# A nanobody against a Sel1 repeat family protein

The binder covers a mostly helical surface on a bacterial Sel1 repeat family protein, where aromatic side chains lie among histidines and other polar residues.

Target sequence: MNFEEFKTSLSLQRPPENISAYLKALWFAGKDDWESSHHTAQDIHDKSGSWIHAYLHREEGDTFNANYWYNKAARRMPGYSVQQEWEEIVKELLDTGC

Starting nanobody: EVQLVESGGGLVQPGGSLTLSCAASGFTGTIDAMAWYRQAPGKKRELVAGILYGGSTEYMDSVKGRFTISRDNAKNSVYLQMNSLRAEDTAVYYCAALLSDDYEDYYWGQGTLVTVSS

Computed backbone of the complex, before any changes:
Amino acid sequence: MNFEEFKTSLSLQRPPENISAYLKALWFAGKDDWESSHHTAQDIHDKSGSWIHAYLHREEGDTFNANYWYNKAARRMPGYSVQQEWEEIVKELLDTGC
Amino acid sequence: EVQLVESGGGLVQPGGSLTLSCAASGFTGTIDAMAWYRQAPGKKRELVAGILYGGSTEYMDSVKGRFTISRDNAKNSVYLQMNSLRAEDTAVYYCAALLSDDYEDYYWGQGTLVTVSS
């Protein structure tokens, strides 16, 4: 699945069946379903899960909580838009086969 | 079980002061971050102030210069000194903590009501 196929899948009512939990969290975020995205991301206990978690708190405007999770992901909060970060996370996950 | 217990809320006149306290228990290890959030009726919960284990702090803009967060790492406690209180500060104040070596989001206290009324 490539990035354009993933973006097209946002027109579906449910996430594609054969995608990772990481991509599922980003799919819910792309649907503006913050609660489902957050629930999915917080069950992923690694640096990629922490990055998605950080993004979600940044999107909601809680920069203190977001920075905690960026630190856990060994990253820094980006200077570019939340939409650009969503695309970056999705592309990186697709490229690494996660 | 992780527990956060807040105290110090109450009724105060505009311009008054209150100190909120929160003690955390029921865990092993250290607390990476502690924070105070508040929620007024019909509003979303919002960060008031946060403090890291090493003492670095963050405040929402509307409370800067009026509120001071501090922590006692030995007692696993966080404090919020609230000065120059305004009616807009009326809310339920919640203590929150992020534990070291834990992938859970915040653990939350039950909340303590602060009412600022003339």
């Amino acid at each position: 699945m490539n990035f354009e196929e993933f973006k097209t899948s946002l027109s579906l009512q449910r996430p594609p069946e054969n995608i990772s939990a990481y991509l599922k969290a980003l799919w819910f975020a792309g649907k503006d379903d913050w609660e489902s995205s957050h629930h999915t991301a917080q069950d992923i206990h690694d640096k990629s899960g922490s990055w998605i978690h950080a993004y979600l708190h940044r999107e909601e405007g809680d920069t203190f909580n977001a920075n905690y999770w960026y630190n856990k992901a060994a990253r820094r909060m980006p200077g570019y838009s939340v939409q650009q970060e969503w695309e970056e996370i999705v592309k990186e996950l697709l490229d690494t086969g996660c | 079980e992780v527990q956060l217990v807040e105290s110090g809320g109450g009724l105060v006149q505009p311009g008054g002061s209150l100190t909120l306290s929160c003690a955390a228990s029921g865990f092993t290890g250290t607390i990476d971050a502690m924070a105070w959030y508040r929620q007024a009726p019909g509003k979303k919960r919002e960060l008031v102030a946060g403090i890291l284990y090493g003492g670095s702090t963050e405040y929402m803009d509307s409370v800067k210069g009026r509120f001071t967060i501090s922590r006692d790492n030995a007692k696993n406690s966080v404090y919020l000194q609230m000065n120059s209180l305004r009616a807009e500060d009326t809310a339920v104040y919640y203590c929150a903590a992020l534990l070291s070596d834990d992938y859970e989001d915040y653990y939350w206290g039950q909340g303590t009501l602060v009412t600022v009324s003339s």

Residues are numbered sequentially along each chain, not by an antibody scheme. All structures and effects on binding here are computed, not measured. Each trial makes one or more replacements in the incumbent, the best binder so far.

## Trial 1

Q: Should Glu58→Trp be considered a gain-of-binding variant?

A: No, it is predicted to lose binding. In CDR2, Glu58 rests against target Phe64. Tryptophan may be too bulky here, but the variant cannot be placed reliably, so the cause is uncertain.

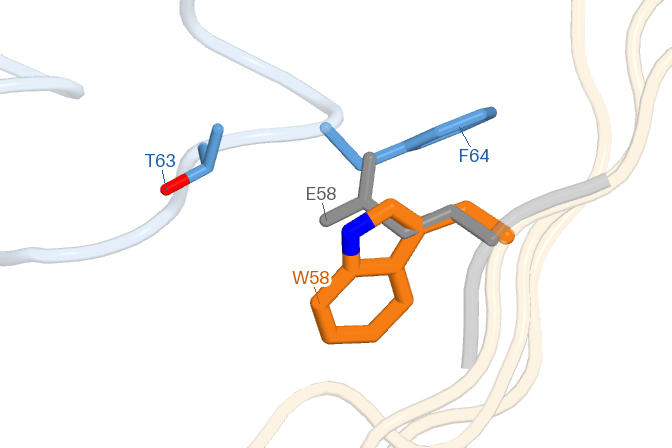
Glu58→Trp near target Thr63 and Phe64, with the old side chain gray, the new one orange and target residues blue. Here and below, any dashes link polar atoms that lie close in one sampled model; a bond that most other predictions lack is treated as absent in the text.

## Trial 2

Q: If Gly50→Ile + Leu98→Phe were built, would it beat the incumbent?

A: Probably not; it is predicted to fall far short. Gly50 in CDR2 grazes target Phe64, and Leu98 in CDR3 lies against target Tyr68. No dependable binding geometry emerges afterwards. Both residues grow, which suggests crowding, though neither can be singled out.

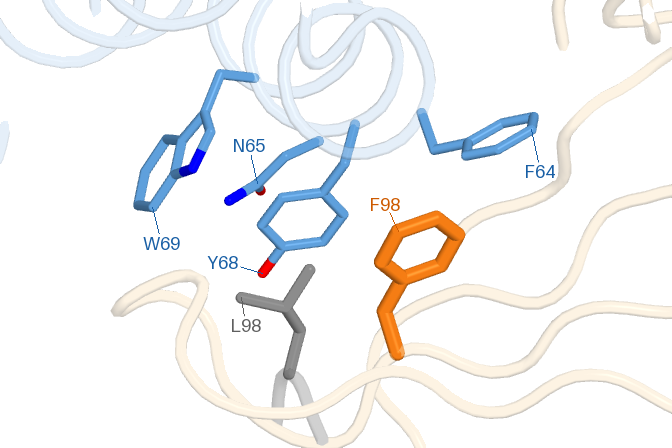
Leu98→Phe with target Phe64, Asn65, Tyr68 and Trp69.

## Trial 3

Q: What does Gly50→Met + Asp105→Tyr do to binding?

A: It greatly weakens predicted binding. Asp105 in CDR3 hydrogen-bonds to target His38, His53, His57 and Asn65, a polar cluster suited to a compact carboxylate. The variant's placement is uncertain. Tyrosine may disrupt that network, while methionine may crowd target Phe64.

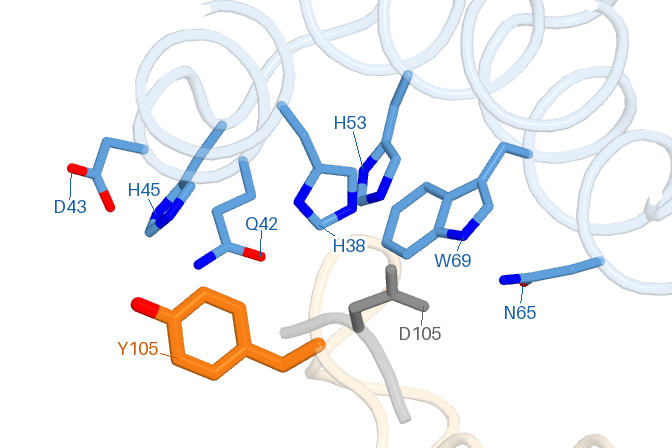
Asp105→Tyr laid onto the earlier design's pose, near target His38, His53 and Asn65.

## Trial 4

Q: Would you expect Asp32→Asn to destabilise the complex?

A: Yes, the modelled complex is destabilised. Asp32 in CDR1 touches target Tyr68 and hydrogen-bonds to it; with asparagine, no convincing arrangement is found. The amide is similar in size but uncharged, and may be a poorer hydrogen-bond acceptor here.

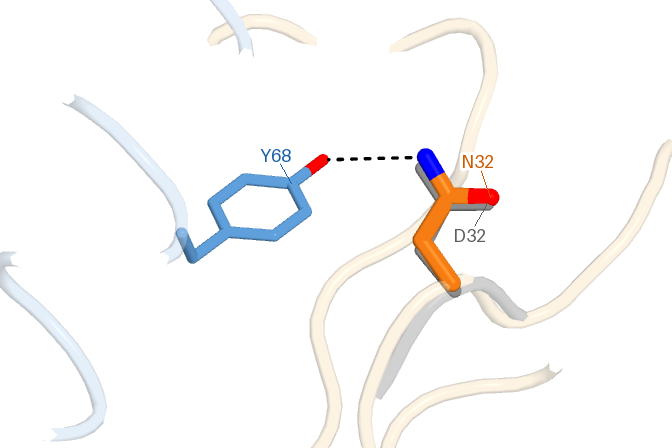
Asp32→Asn beside target Tyr68.

## Trial 5

Q: What does Leu52→Lys + Asp105→Ser do to affinity?

A: It sharply lowers predicted affinity. Leu52 in CDR2 meets target Phe64, and Asp105 engages the target's histidines. The new contacts cannot be established. Serine may be too short to span the cluster, but the added lysine could also contribute.

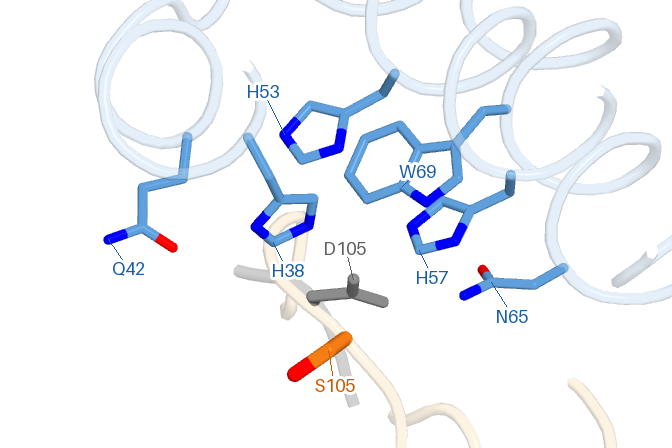
Asp105→Ser near target His38, His53, His57 and Asn65.

## Trial 6

Q: Does Tyr106→Ser count as a gain-of-binding variant?

A: No, the predicted loss is large. Tyr106 in CDR3 leans on target Asn65, and the serine variant has no trustworthy docking position. Serine keeps a hydroxyl but lacks the ring, suggesting that the ring's broad surface matters.

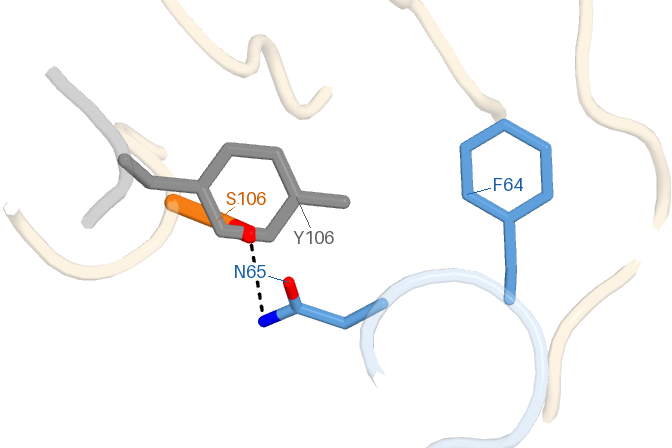
Tyr106→Ser with target Phe64 and Asn65.

## Trial 7

Q: Assuming Glu104→Gln were built, would it outdo the incumbent?

A: Most likely, yes; predicted binding improves. Glu104 in CDR3 only brushes target Trp69, and glutamine adds a similarly faint contact with target Gln42. These contacts hardly explain the gain, although removing a charge from an acidic loop may help. Gln104 is carried forward.

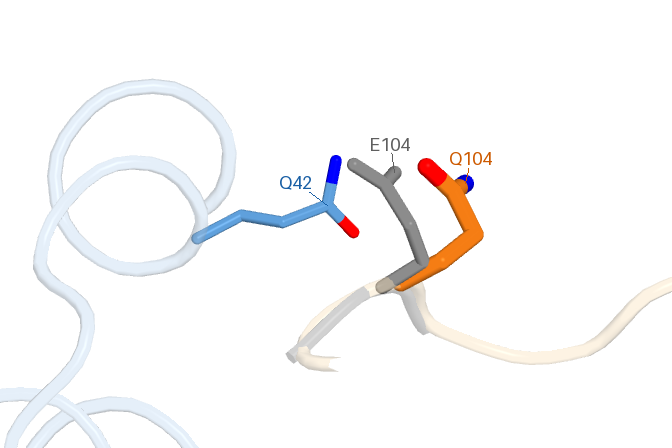
Glu104→Gln beside target Gln42.

## Trial 8

Q: What does Asp105→Tyr alone do to binding?

A: Predicted binding becomes far weaker. Aspartate bonds to the three target histidines and Asn65, whereas tyrosine leaves the complex poorly defined. This isolates one replacement from trial 3 and shows it is enough for a large loss, plausibly because a big neutral ring cannot reproduce those bonds.

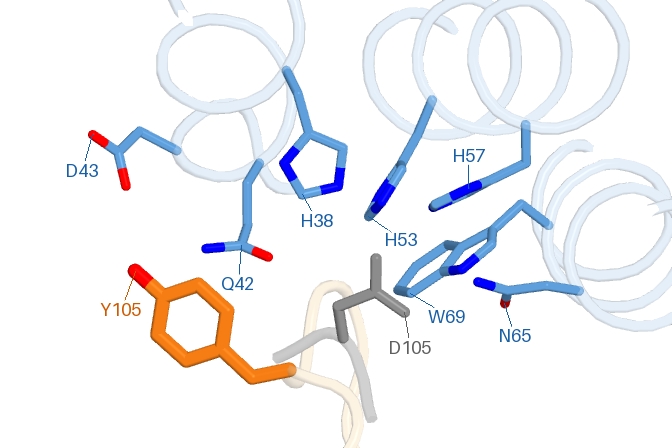
Asp105→Tyr laid onto the earlier design's pose, near target His38, His53, His57 and Asn65.

## Trial 9

Q: Would you expect Glu58→Asp + Asp105→Ile to destabilise the complex?

A: Yes, severe destabilisation is predicted. In the incumbent, Glu58 hydrogen-bonds to target Thr63 and touches Phe64, while Asp105 holds its polar network. The variant cannot be positioned with confidence. Isoleucine's side chain cannot hydrogen-bond, and shortening residue 58 may add to the cost.

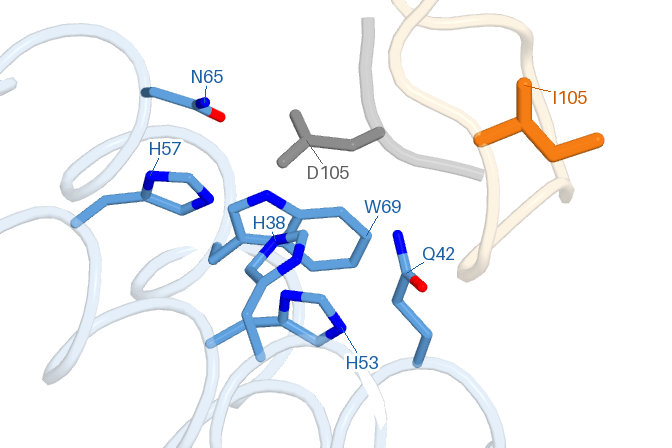
Asp105→Ile among target His38, His53, His57 and Asn65.

## Trial 10

Q: What does Leu98→His do to affinity?

A: It raises predicted affinity. Leucine lies against target Tyr68. Histidine keeps that contact, adds one with target Trp69 and hydrogen-bonds to target Asn65. A small ring bearing polar nitrogens seems well matched to a site that mixes aromatics with an amide. His98 joins Gln104 in the incumbent.

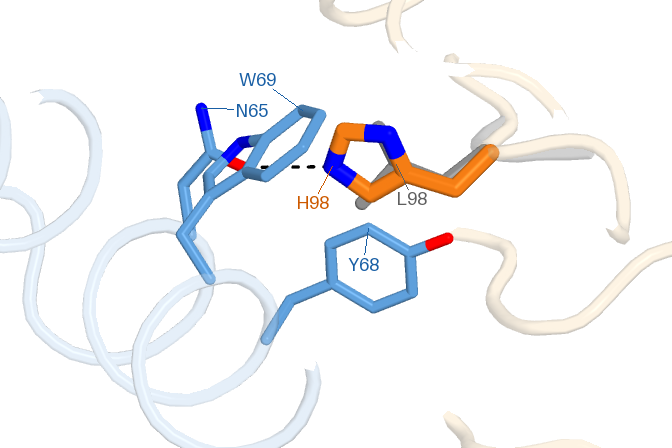
Leu98→His with target Asn65, Tyr68 and Trp69.

## Trial 11

Q: Should Glu58→Lys + Gln104→Thr be considered a gain-of-binding variant?

A: No, the predicted effect is neutral. Lysine contacts target Phe64 as glutamate did. Threonine still grazes target Trp69 but no longer Gln42, and binder Asp105 loses a backbone hydrogen bond to that glutamine. Position 58 may need a long, flexible chain more than a particular charge, though the two replacements could offset each other. Neither is kept.

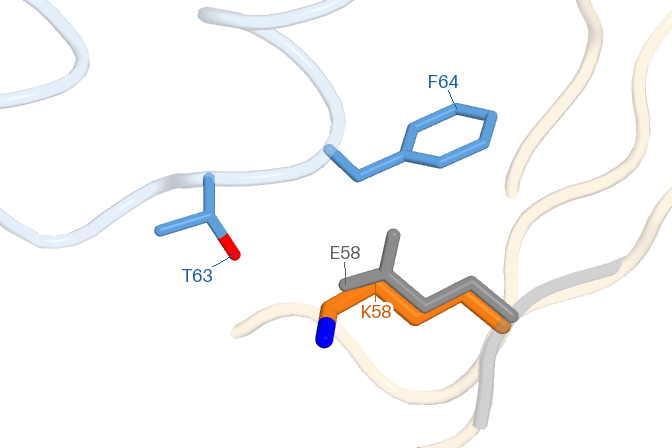
Glu58→Lys near target Thr63 and Phe64.

## Trial 12

Q: If Asp102→Ser were built, would it beat the incumbent?

A: Probably not; they are predicted to be about even. Asp102 in CDR3 skims target Tyr68, Trp69 and Lys72. Serine skims the last two, and binder Ser100 gains a backbone hydrogen bond to Lys72. The side chain at 102 seems peripheral, and the incumbent stays.

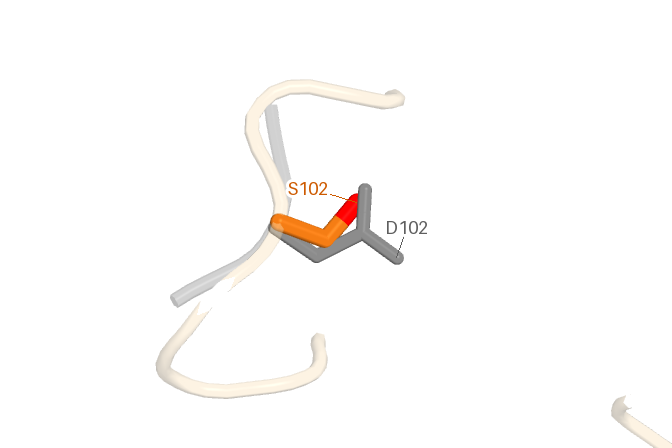
Asp102→Ser, with no target residue close enough to be drawn.

## Trial 13

Q: What does Asp32→Glu do to binding?

A: Nothing notable; predicted binding holds steady. Glutamate preserves the contact and hydrogen bond with target Tyr68 and reaches target Lys72 to form a salt bridge. The cost of desolvating both charges may cancel their attraction. The incumbent is unchanged.

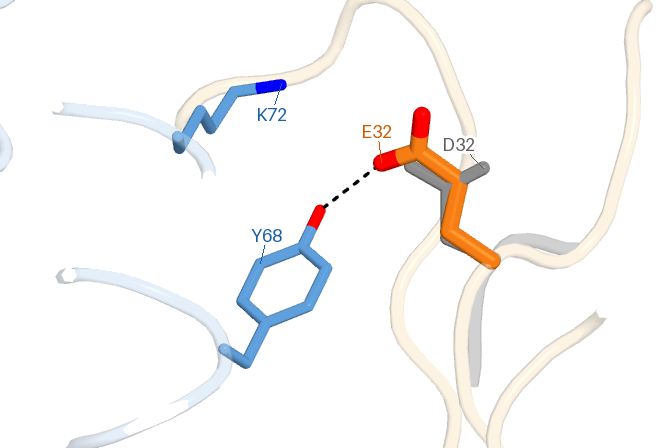
Asp32→Glu with target Tyr68 and Lys72.

## Trial 14

Q: Would you expect Tyr106→Val to destabilise the complex?

A: Yes, the modelled complex is much less stable. Tyrosine sits against target Asn65, which valine scarcely reaches. Together with the serine result, this suggests that neither a small polar group nor a small hydrophobic one can stand in for the ring.

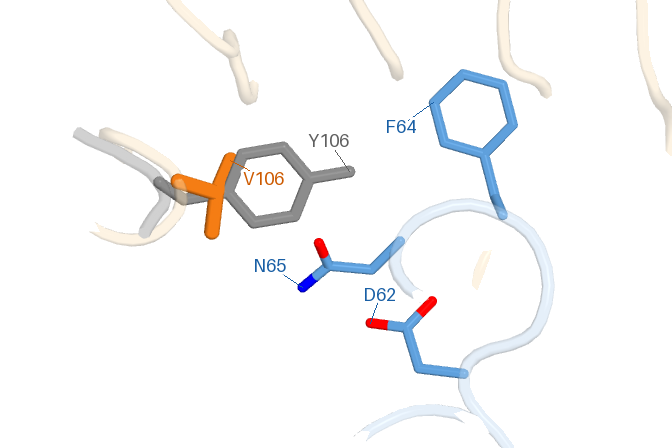
Tyr106→Val near target Asp62, Phe64 and Asn65.

## Trial 15

Q: What does Asp32→Glu + Leu52→Asn do to affinity?

A: It raises predicted affinity. Residue 32 still touches target Tyr68 but loses its hydrogen bond, and Asn52 makes lighter contact with target Phe64 than leucine did. Elsewhere, binder Glu58 settles against target Thr63, and binder Ser100 and Asp102 gain backbone hydrogen bonds to target Lys72 and Tyr68, respectively. Binder Asp105 loses its hold on target His38 and its backbone bond to Gln42.

Glu32 alone was neutral, so the gain probably comes from Asn52 or the pairing, perhaps by letting the loops settle differently. Both are carried forward.

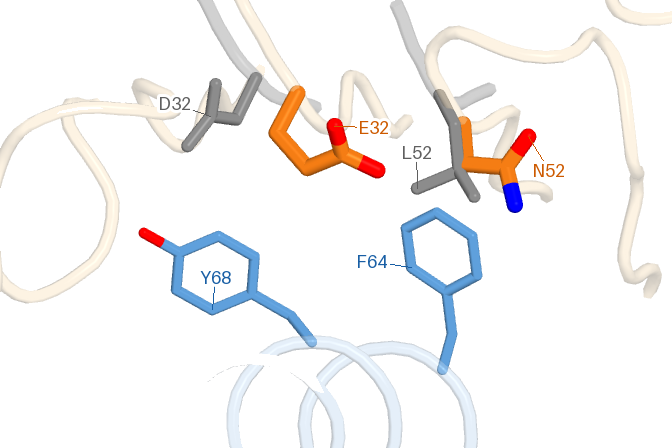
Asp32→Glu + Leu52→Asn with target Phe64 and Tyr68.

## Trial 16

Q: Is Tyr103→Gln a gain-of-binding variant?

A: No, it is predicted to lose a great deal of binding. Tyr103 in CDR3 spans target His45 and Asp46, while glutamine retains only His45. The backbone hydrogen bonds from binder Leu99, Ser100 and Asp102 to target Tyr68 or Lys72 also suffer, each residue losing one. Binder Glu32 gains bonds to target Tyr68 and Lys72, and Asp105 regains one to target His38, but these do not compensate. The ring may brace the whole loop, and Tyr103 stays.

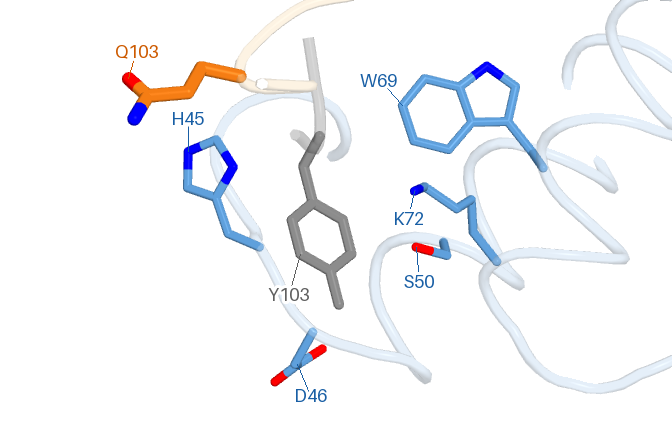
Tyr103→Gln near target His45, Asp46, Trp69 and Lys72.

## The resulting design

The overall best comes from trial 15 and carries Asp32→Glu + Leu52→Asn + Leu98→His + Glu104→Gln. Its interface is confidently modelled, and its predicted binding is far better than the starting nanobody's.

Final sequence: EVQLVESGGGLVQPGGSLTLSCAASGFTGTIEAMAWYRQAPGKKRELVAGINYGGSTEYMDSVKGRFTISRDNAKNSVYLQMNSLRAEDTAVYYCAAHLSDDYQDYYWGQGTLVTVSS

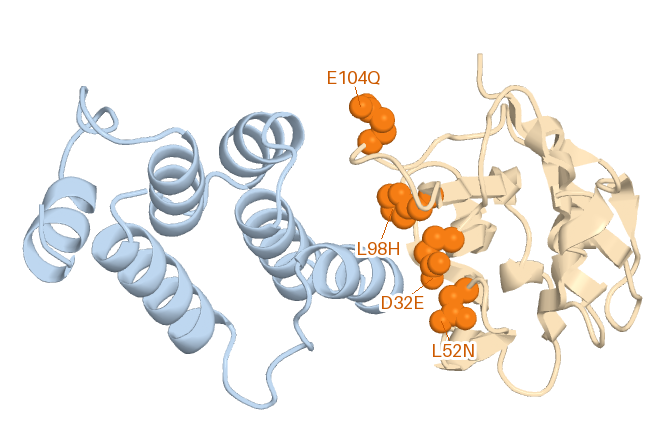
The final complex, with the target pale blue, the binder pale orange and side chains that differ from the start as orange spheres.

## What this target wants

The predictions favor a CDR3 that combines rings with well-placed polar groups. Binder His98 meets target Asn65, Tyr68 and Trp69; Tyr103 covers target His45 and Asp46; and Tyr106 rests on target Asn65. They also favor aspartate at 105, which hydrogen-bonds to target His53 in the final model, and neutral glutamine over glutamate at 104.

Target Phe64 is surrounded by binder Ala33, Ala35, Leu47 and Glu58, while binder Tyr37 bonds to target Asp62. Of these binder positions only 58 was varied, and a long, flexible side chain appears to suit it. Asparagine at 52 is favored alongside glutamate at 32, a position where either acid is tolerated.

The predictions argue against shrinking the tyrosines at 103 and 106, replacing Asp105, or placing asparagine at 32 or tryptophan at 58. Enlarging Gly50 is also suspect, though it was only tried alongside other replacements.